# Nanobody edits against a DUF7661 domain-containing protein

The target is a DUF7661 domain-containing protein from Gammaproteobacteria.

Target sequence: MWLKFDVFGTPMSVLRQNGEWLLFRDSGTGLRARVYEVVIPAELSDKDLASYLADIFHENATAHHANVTRSNKS

Starting nanobody, numbered sequentially rather than by an antibody scheme: EVQLVESGGGLVQPGGSLRLSCAASGFLSSFPYTAWYRQAPGKGRELVAGILHGGSTNYADSVKGRFTISRDNAKNTLYLQMNSLRPEDTAVYYCAAFSGYRGYSGTAAHWGQGTLVTVSS

Here is the predicted structure of the unmutated complex.
Amino acid sequence: MWLKFDVFGTPMSVLRQNGEWLLFRDSGTGLRARVYEVVIPAELSDKDLASYLADIFHENATAHHANVTRSNKS
Amino acid sequence: EVQLVESGGGLVQPGGSLRLSCAASGFLSSFPYTAWYRQAPGKGRELVAGILHGGSTNYADSVKGRFTISRDNAKNTLYLQMNSLRPEDTAVYYCAAFSGYRGYSGTAAHWGQGTLVTVSS
């Protein structure tokens, strides 16, 4: 249910709930903080999420953190 | 303020084709996602096709193989090529641009006013 991403070095999670995509910033303690200001269109599939997040946060890219990647780790 | 204006709608026979255009007053390339939606009378608005900034597309199952979304950044225009039209495609078609962020009004999308497509024999 939780989809995990490394967003230019920032750990984030996406949850599908009630027909919506909810975005969270993950902490090192296992807690998640809701990123309410970002809206992910409900019609996107899970395979589109990395590209969408890359567009949203593109200004956070650095030489050491140049990409958005999806993690298999839950 | 981004304003979106749809054009190209009209009356067409089943099996026919139309090309819809959406002209934007702002840069479409600045939006993470732009899309066409449609709404038939008495129904909810539904996705027809969308295109991510990087060019990846998605389509409703009912239009796959018949409709093509494209974007011309130089002309700042989003297109929907509709082929093999059917009566069930009859709807008002809306252009949408998603900024990705909730605006002052609490919405993340900019919508056009729509263009009517009628498919009738």
């Amino acid at each position: 249910m939780w989809l995990k991403f490394d967003v230019f070095g920032t750990p984030m999670s996406v949850l599908r709930q009630n027909g919506e995509w909810l975005l969270f910033r993950d902490s090192g303690t296992g807690l998640r903080a809701r990123v309410y200001e970002v809206v992910i269109p409900a019609e996107l599939s899970d395979k589109d999420l990395a590209s969408y997040l890359a567009d949203i946060f593109h200004e956070n890219a650095t030489a050491h953190h140049a990409n958005v990647t999806r993690s298999n780790k839950s | 303020e981004v304003q979106l204006v749809e054009s190209g709608g009209g009356l067409v026979q089943p099996g026919g084709s139309l090309r819809l255009s959406c002209a934007a007053s702002g840069f479409l390339s600045s939006f993470p996602y732009t899309a066409w939606y449609r709404q038939a009378p008495g129904k909810g608005r539904e996705l027809v096709a969308g295109i991510l900034h990087g060019g990846s597309t998605n389509y409703a199952d009912s239009v796959k193989g018949r409709f093509t979304i494209s974007r011309d950044n130089a002309k700042n225009t989003l297109y929907l090529q509709m082929n093999s039209l059917r009566p069930e495609d009859t709807a008002v078609y809306y252009c949408a641009a998603f900024s990705g962020y909730r605006g002052y009004s609490g919405t993340a999308a900019h919508w056009g006013q729509g263009t009517l497509v009628t498919v009738s024999s």

All structures and outcomes here are computed predictions, not laboratory measurements.

## The CDR loops

What is the expected binding outcome of Y33L? Binding is predicted to fall sharply. In the starting nanobody, which is the first working design, Tyr33 of CDR1 rests against the target's Pro41, Leu44 and Tyr52. The mutant cannot be placed on the target with confidence, so its contacts are unknown. Leucine is hydrophobic but shorter, with no ring or hydroxyl, which suggests that a greasy side chain alone is not enough.

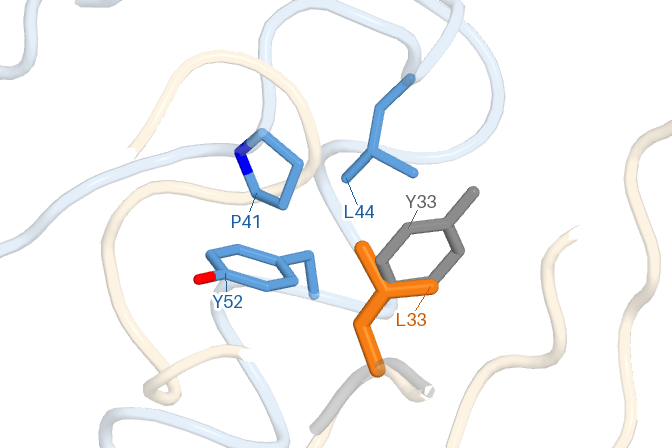
Y33L overlaid on the working design's pose, with the old side chain gray, the new one orange, and target residues Pro41, Leu44 and Tyr52 blue. Only one of the repeated predictions is pictured each time, with dashes for its possible hydrogen bonds; the text goes by what most predictions agree on, which may be fewer bonds.

What verdict would you give Y33S/Y101N for binding the target? Very unfavorable: predicted binding goes far down. Besides Tyr33, the binder gives up Tyr101 of CDR3, which lies against the target's Glu37, Val38 and Ile56 and hydrogen-bonds to the Ile56 backbone. No reliable pose emerges. Two small polar side chains probably cover too little surface, though their separate effects cannot be told apart.

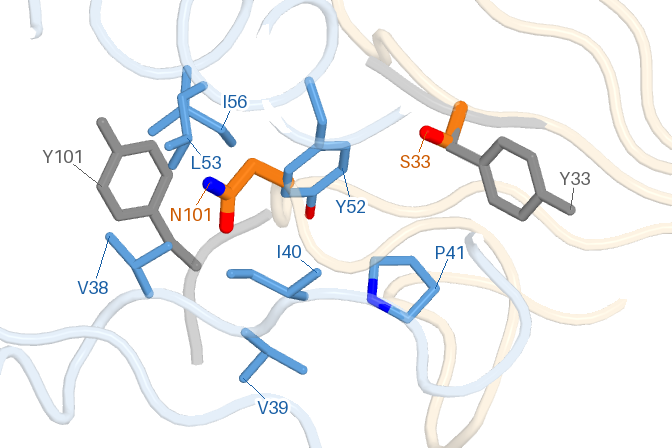
Y33S/Y101N overlaid on the working design's pose, with target residues including Val38, Pro41, Tyr52 and Ile56.

How would binding shift if the binder took on S99T? It is predicted to stay about the same, and the working design keeps serine. Ser99 of CDR3 only grazes the target's Ile56, as does threonine. The extra methyl group seems to have little to gain or disturb.

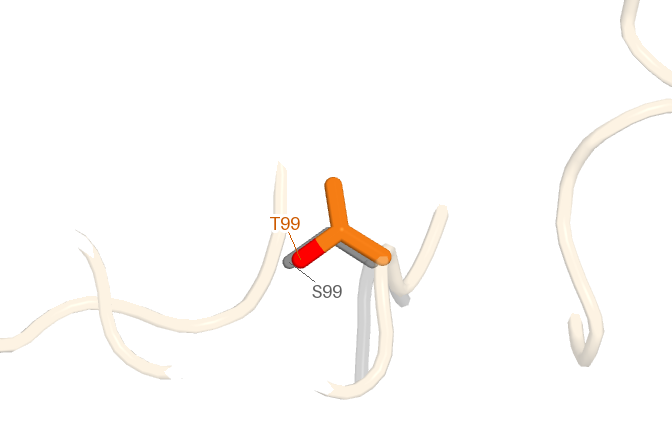
S99T in the binder, with no target residue near enough to be drawn.

Should H53R be avoided? Not necessarily, since it is predicted to be neutral, but it is not carried forward. His53 of CDR2 touches the target's Asp55 and hydrogen-bonds to it. Arginine stays in contact and forms a salt bridge instead. The charge pairing may be offset by the cost of stripping away water and ordering a long, flexible side chain.

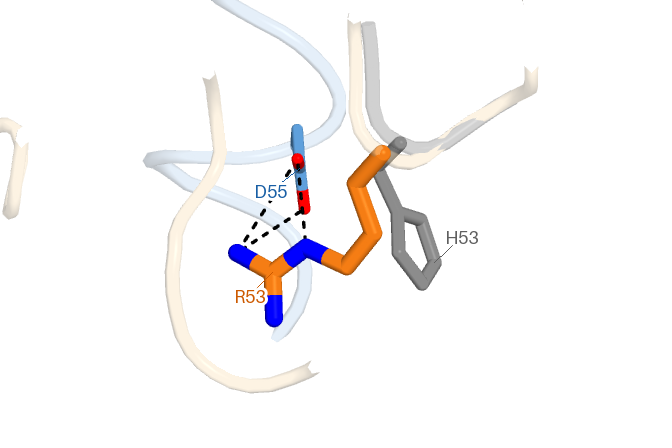
H53R beside the target's Asp55.

Any binding penalty from Y33D? Yes, a large one is predicted. The binder loses the ring that meets the target's Pro41, Leu44 and Tyr52, and the mutant has no trustworthy bound arrangement. A short, charged aspartate is probably a poor match for this largely nonpolar patch, especially on a target surface already rich in acidic residues.

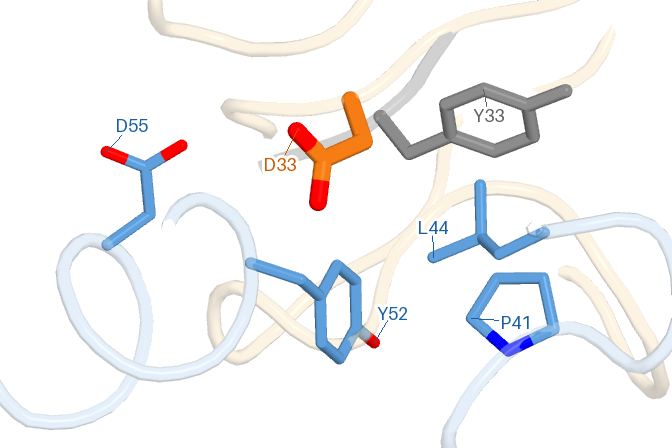
Y33D overlaid on the working design's pose, with the target's Pro41, Leu44, Tyr52 and Asp55.

Should you expect G100F/Y101L to boost binding? No, expect a steep decline. Gly100 of CDR3 makes a main-chain hydrogen bond with the target's Val39, while the binder's Tyr101 bonds to the backbone of target Ile56. The mutant's pose is uncertain. Phenylalanine may crowd the close approach of the two backbones, and a leucine side chain cannot hydrogen-bond, but either edit could be responsible.

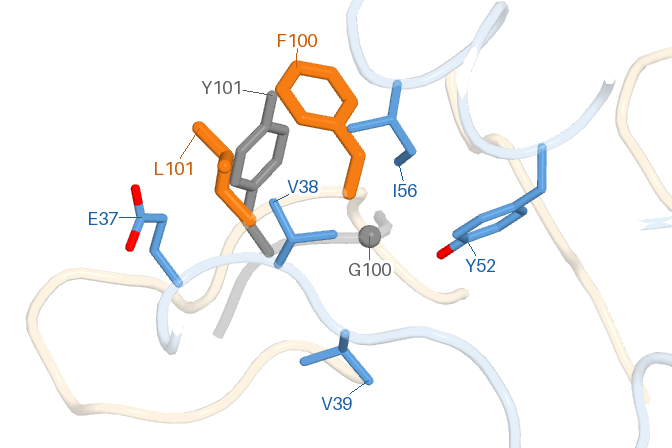
G100F/Y101L with the target's Glu37, Val38, Val39, Tyr52 and Ile56.

What is the expected binding outcome of R102F? Binding is predicted to diminish, so arginine stays. Arg102 of CDR3 lies along the target's Tyr36, Glu37 and Val39, hydrogen-bonding to the Tyr36 backbone and pairing its own main chain with that of Glu37. Phenylalanine keeps the main-chain bond and the Val39 contact but loses the rest. Those losses apparently outweigh any relief from removing a positive charge near the target's Arg34.

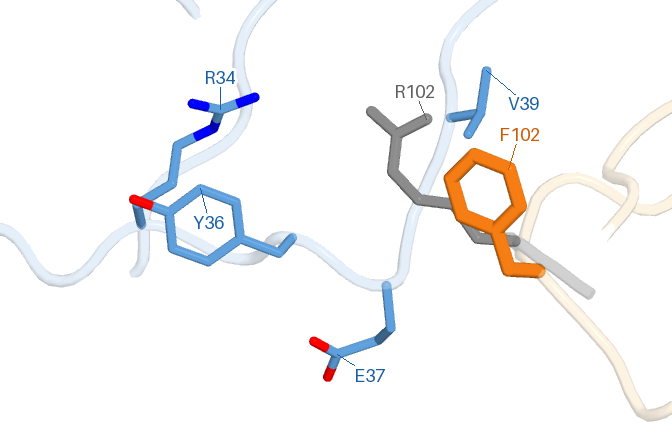
R102F with the target's Arg34, Tyr36, Glu37 and Val39.

## Around the target's Glu43 and Leu44

What verdict would you give N58L for binding the target? Favorable: predicted binding goes up, and this mutant becomes the working design. Asn58 of CDR2 hardly reaches the target's Glu43 and Asp48, whereas leucine settles against Glu43. Nearby, the binder's Tyr33 gains a hydrogen bond to Glu43, and its framework residue Tyr37 stops packing against that glutamate. Even a charged residue has a nonpolar stem, so the benefit may come from covering it, from the new hydrogen bond, or from both.

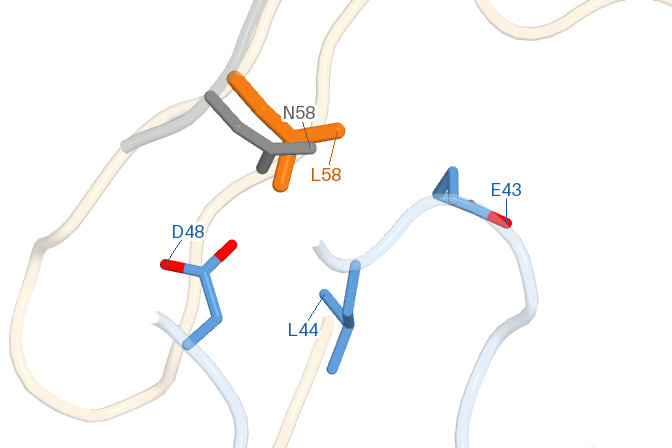
N58L with the target's Glu43, Leu44 and Asp48.

How would binding shift if the binder took on L58I/Y101R? It is predicted to strengthen, and both edits enter the working design. The binder's Ile58 reaches the target's Leu44 as well as Glu43. In CDR3, Arg101 preserves the contact with target Ile56 and the hydrogen bond to its backbone, though here it lacks tyrosine's contacts with Glu37 and Val38. The binder's Arg102 also no longer sits close to the target's Arg34. Better nonpolar fit and added positive charge facing an acidic surface are both plausible reasons, but neither edit is tested alone.

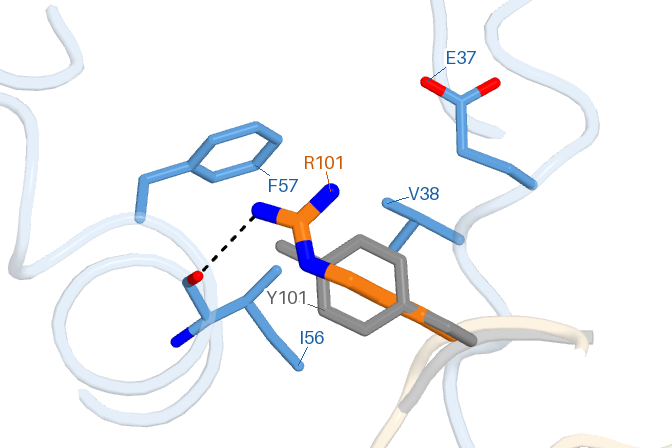
The Y101R edit with the target's Glu37, Val38, Ile56 and Phe57.

Should Y33F be avoided? Yes, predicted binding drops a long way. In the current working design, Tyr33 touches the target's Pro41, Glu43 and Leu44 and hydrogen-bonds to Glu43. Phenylalanine still meets Pro41 and Leu44 but loses Glu43 altogether, and the binder's Ile58 loses its Glu43 contact too. Because the edit removes only a hydroxyl, that group appears to matter greatly, perhaps by holding the glutamate in place.

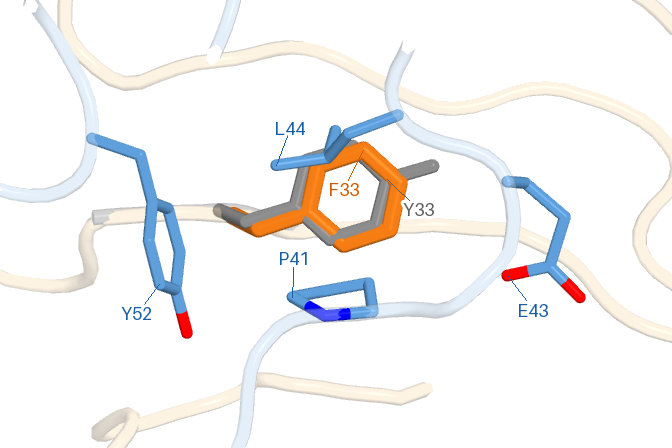
Y33F with the target's Pro41, Glu43, Leu44 and Tyr52.

## Along the target's helix and neighboring loop

Any binding penalty from L52Y? Yes, the predicted penalty is heavy. Leu52 of CDR2 nestles against the target's Leu44 and the helical residue Asp48. With tyrosine there, no dependable pose is found. The space may suit a compact aliphatic side chain and leave too little room for a long, rigid aromatic one.

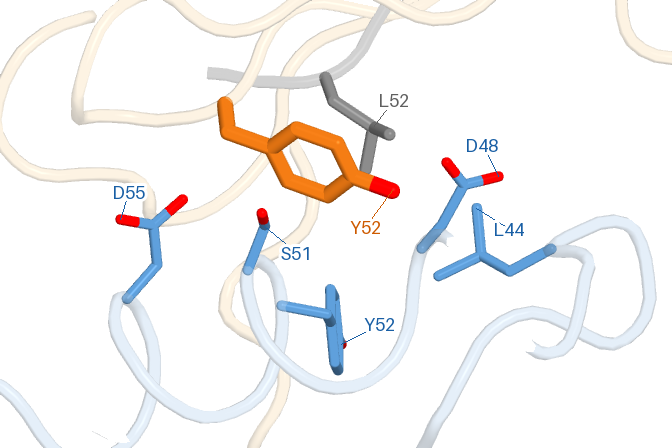
L52Y with the target's Leu44, Asp48, Ser51, Tyr52 and Asp55.

Should you expect H53R to boost binding now that the binder carries Ile58 and Arg101? No, expect essentially no change, and histidine stays. Arginine again trades the hydrogen bond to the target's Asp55 for a salt bridge while remaining against it. In both backgrounds, then, the two side chains seem to serve this aspartate about equally well.

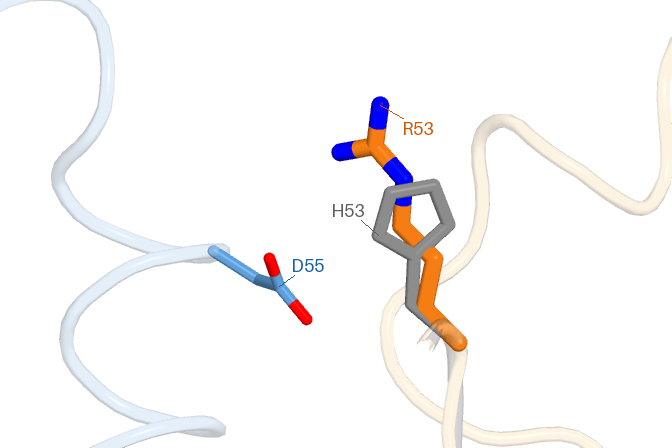
H53R and the target's Asp55.

What is the expected binding outcome of G100A/R101M? Much weaker binding is predicted. In the working design, Gly100 pairs with the main chain of the target's Val39, and Arg101 bonds to the backbone of target Ile56. The mutant cannot be positioned reliably. Even a methyl group may be too much at position 100, while methionine lacks arginine's charge and hydrogen-bond donors. Without the single edits, the loss cannot be assigned to one or the other.

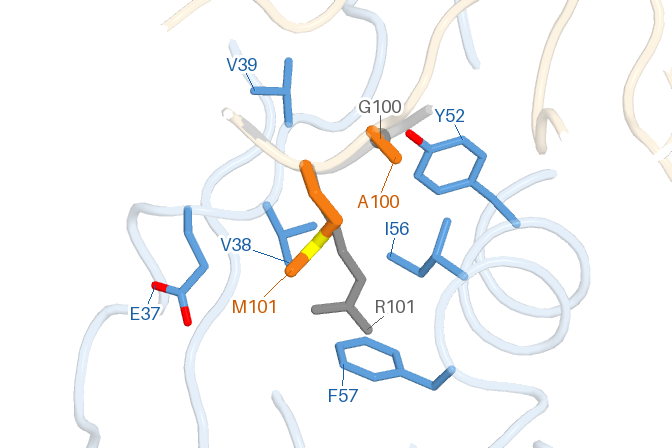
G100A/R101M with target residues including Glu37, Val38, Val39 and Ile56.

What verdict would you give L52K/A108Y for binding the target? Strongly unfavorable: computed binding falls far below that of the working design. The binder's Leu52 normally meets the target's Leu44 and Asp48, and Ala108 of CDR3 touches the target's Val39. Lysine could in principle pair with Asp48, but there is no credible pose to show it. Placing a charge against Leu44, forcing a large ring against Val39, or both may be the trouble.

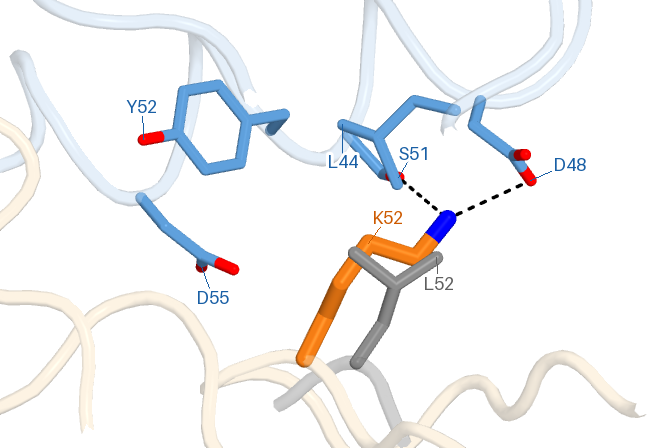
The L52K edit with the target's Leu44, Asp48, Ser51, Tyr52 and Asp55.

How would binding shift if the binder took on F98H? It is predicted to strengthen, and the edit joins the working design. Phe98 of CDR3 rests on the target's Pro41, and histidine does the same with a smaller, more polar ring. Elsewhere, the binder's Tyr37 regains its packing against the target's Glu43. The smaller ring may let its neighbors settle better, but the contacts at position 98 do not by themselves explain the gain.

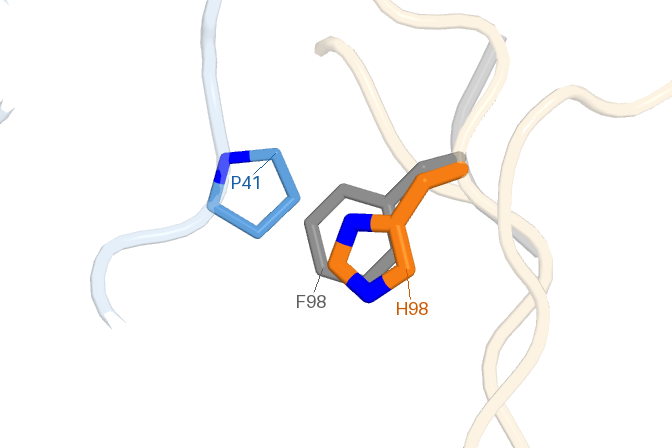
F98H beside the target's Pro41.

Should G100D be avoided? Yes, predicted binding drops severely, and glycine stays. No convincing pose remains in which to check the main-chain hydrogen bond between binder position 100 and the target's Val39. This edit changes the glycine alone, and its outcome agrees with the double mutants carrying phenylalanine or alanine there. Any side chain may obstruct the backbone pairing or disfavor a shape that glycine allows, and aspartate also brings negative charge to an acidic surface.

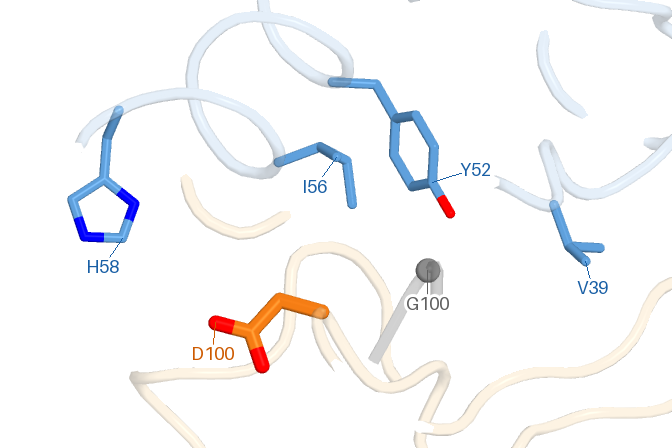
G100D overlaid on the working design's pose, with the target's Val39, Tyr52, Ile56 and His58.

## The whole interface

The best design of the series carries N58I/F98H/Y101R relative to the start. It is predicted to bind far better than the starting nanobody, and its interface is modelled with moderate confidence.

Its sequence: EVQLVESGGGLVQPGGSLRLSCAASGFLSSFPYTAWYRQAPGKGRELVAGILHGGSTIYADSVKGRFTISRDNAKNTLYLQMNSLRPEDTAVYYCAAHSGRRGYSGTAAHWGQGTLVTVSS

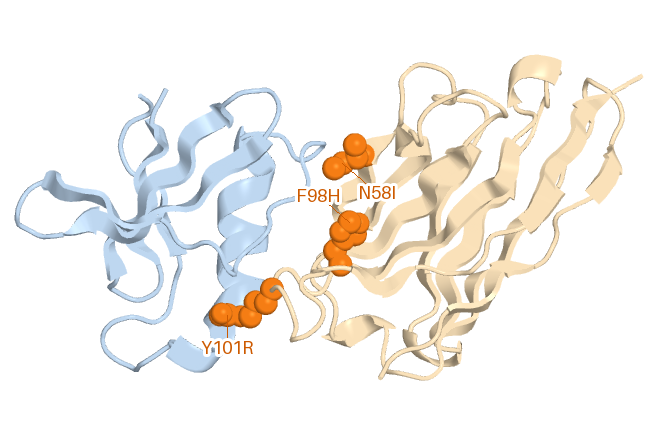
The whole final complex, with the target pale blue, the binder pale orange and the side chains of N58I/F98H/Y101R as orange spheres.

Around the target's Pro41, Glu43 and Leu44, the predictions favor tyrosine at binder position 33, with its ring for packing and its hydroxyl for Glu43. The binder's Tyr37 and Leu47 also meet Glu43, although neither is varied. Histidine is preferred to phenylalanine at position 98, against Pro41. Position 58 favors a branched nonpolar side chain, and in the final model Ile58 rests on Leu44 alone.

Along the target loop from Tyr36 to Val39, the predictions favor close backbone pairing with CDR3. That means glycine at binder position 100 and arginine at 102, which also bonds to the Tyr36 backbone. Position 101 appears to suit a long side chain that can hydrogen-bond to the backbone of target Ile56, and the final Arg101 does so while also touching Val38.

At the target's helix, the predictions favor keeping the binder's Leu52 against Asp48 and the nearby Leu44. The binder's Pro32, never edited, lies against the target's Tyr52, Asp55 and Ile56. Position 53 accepts histidine or arginine as a partner for Asp55, and position 99 accepts serine or threonine.

The predictions argue against replacing the binder's Tyr33, even with phenylalanine, against adding a side chain at position 100, and against tyrosine at 52 or phenylalanine at 102. Lysine at 52, tyrosine at 108, and asparagine, leucine or methionine at 101 also call for caution, though each fares poorly in combination and is never tested alone.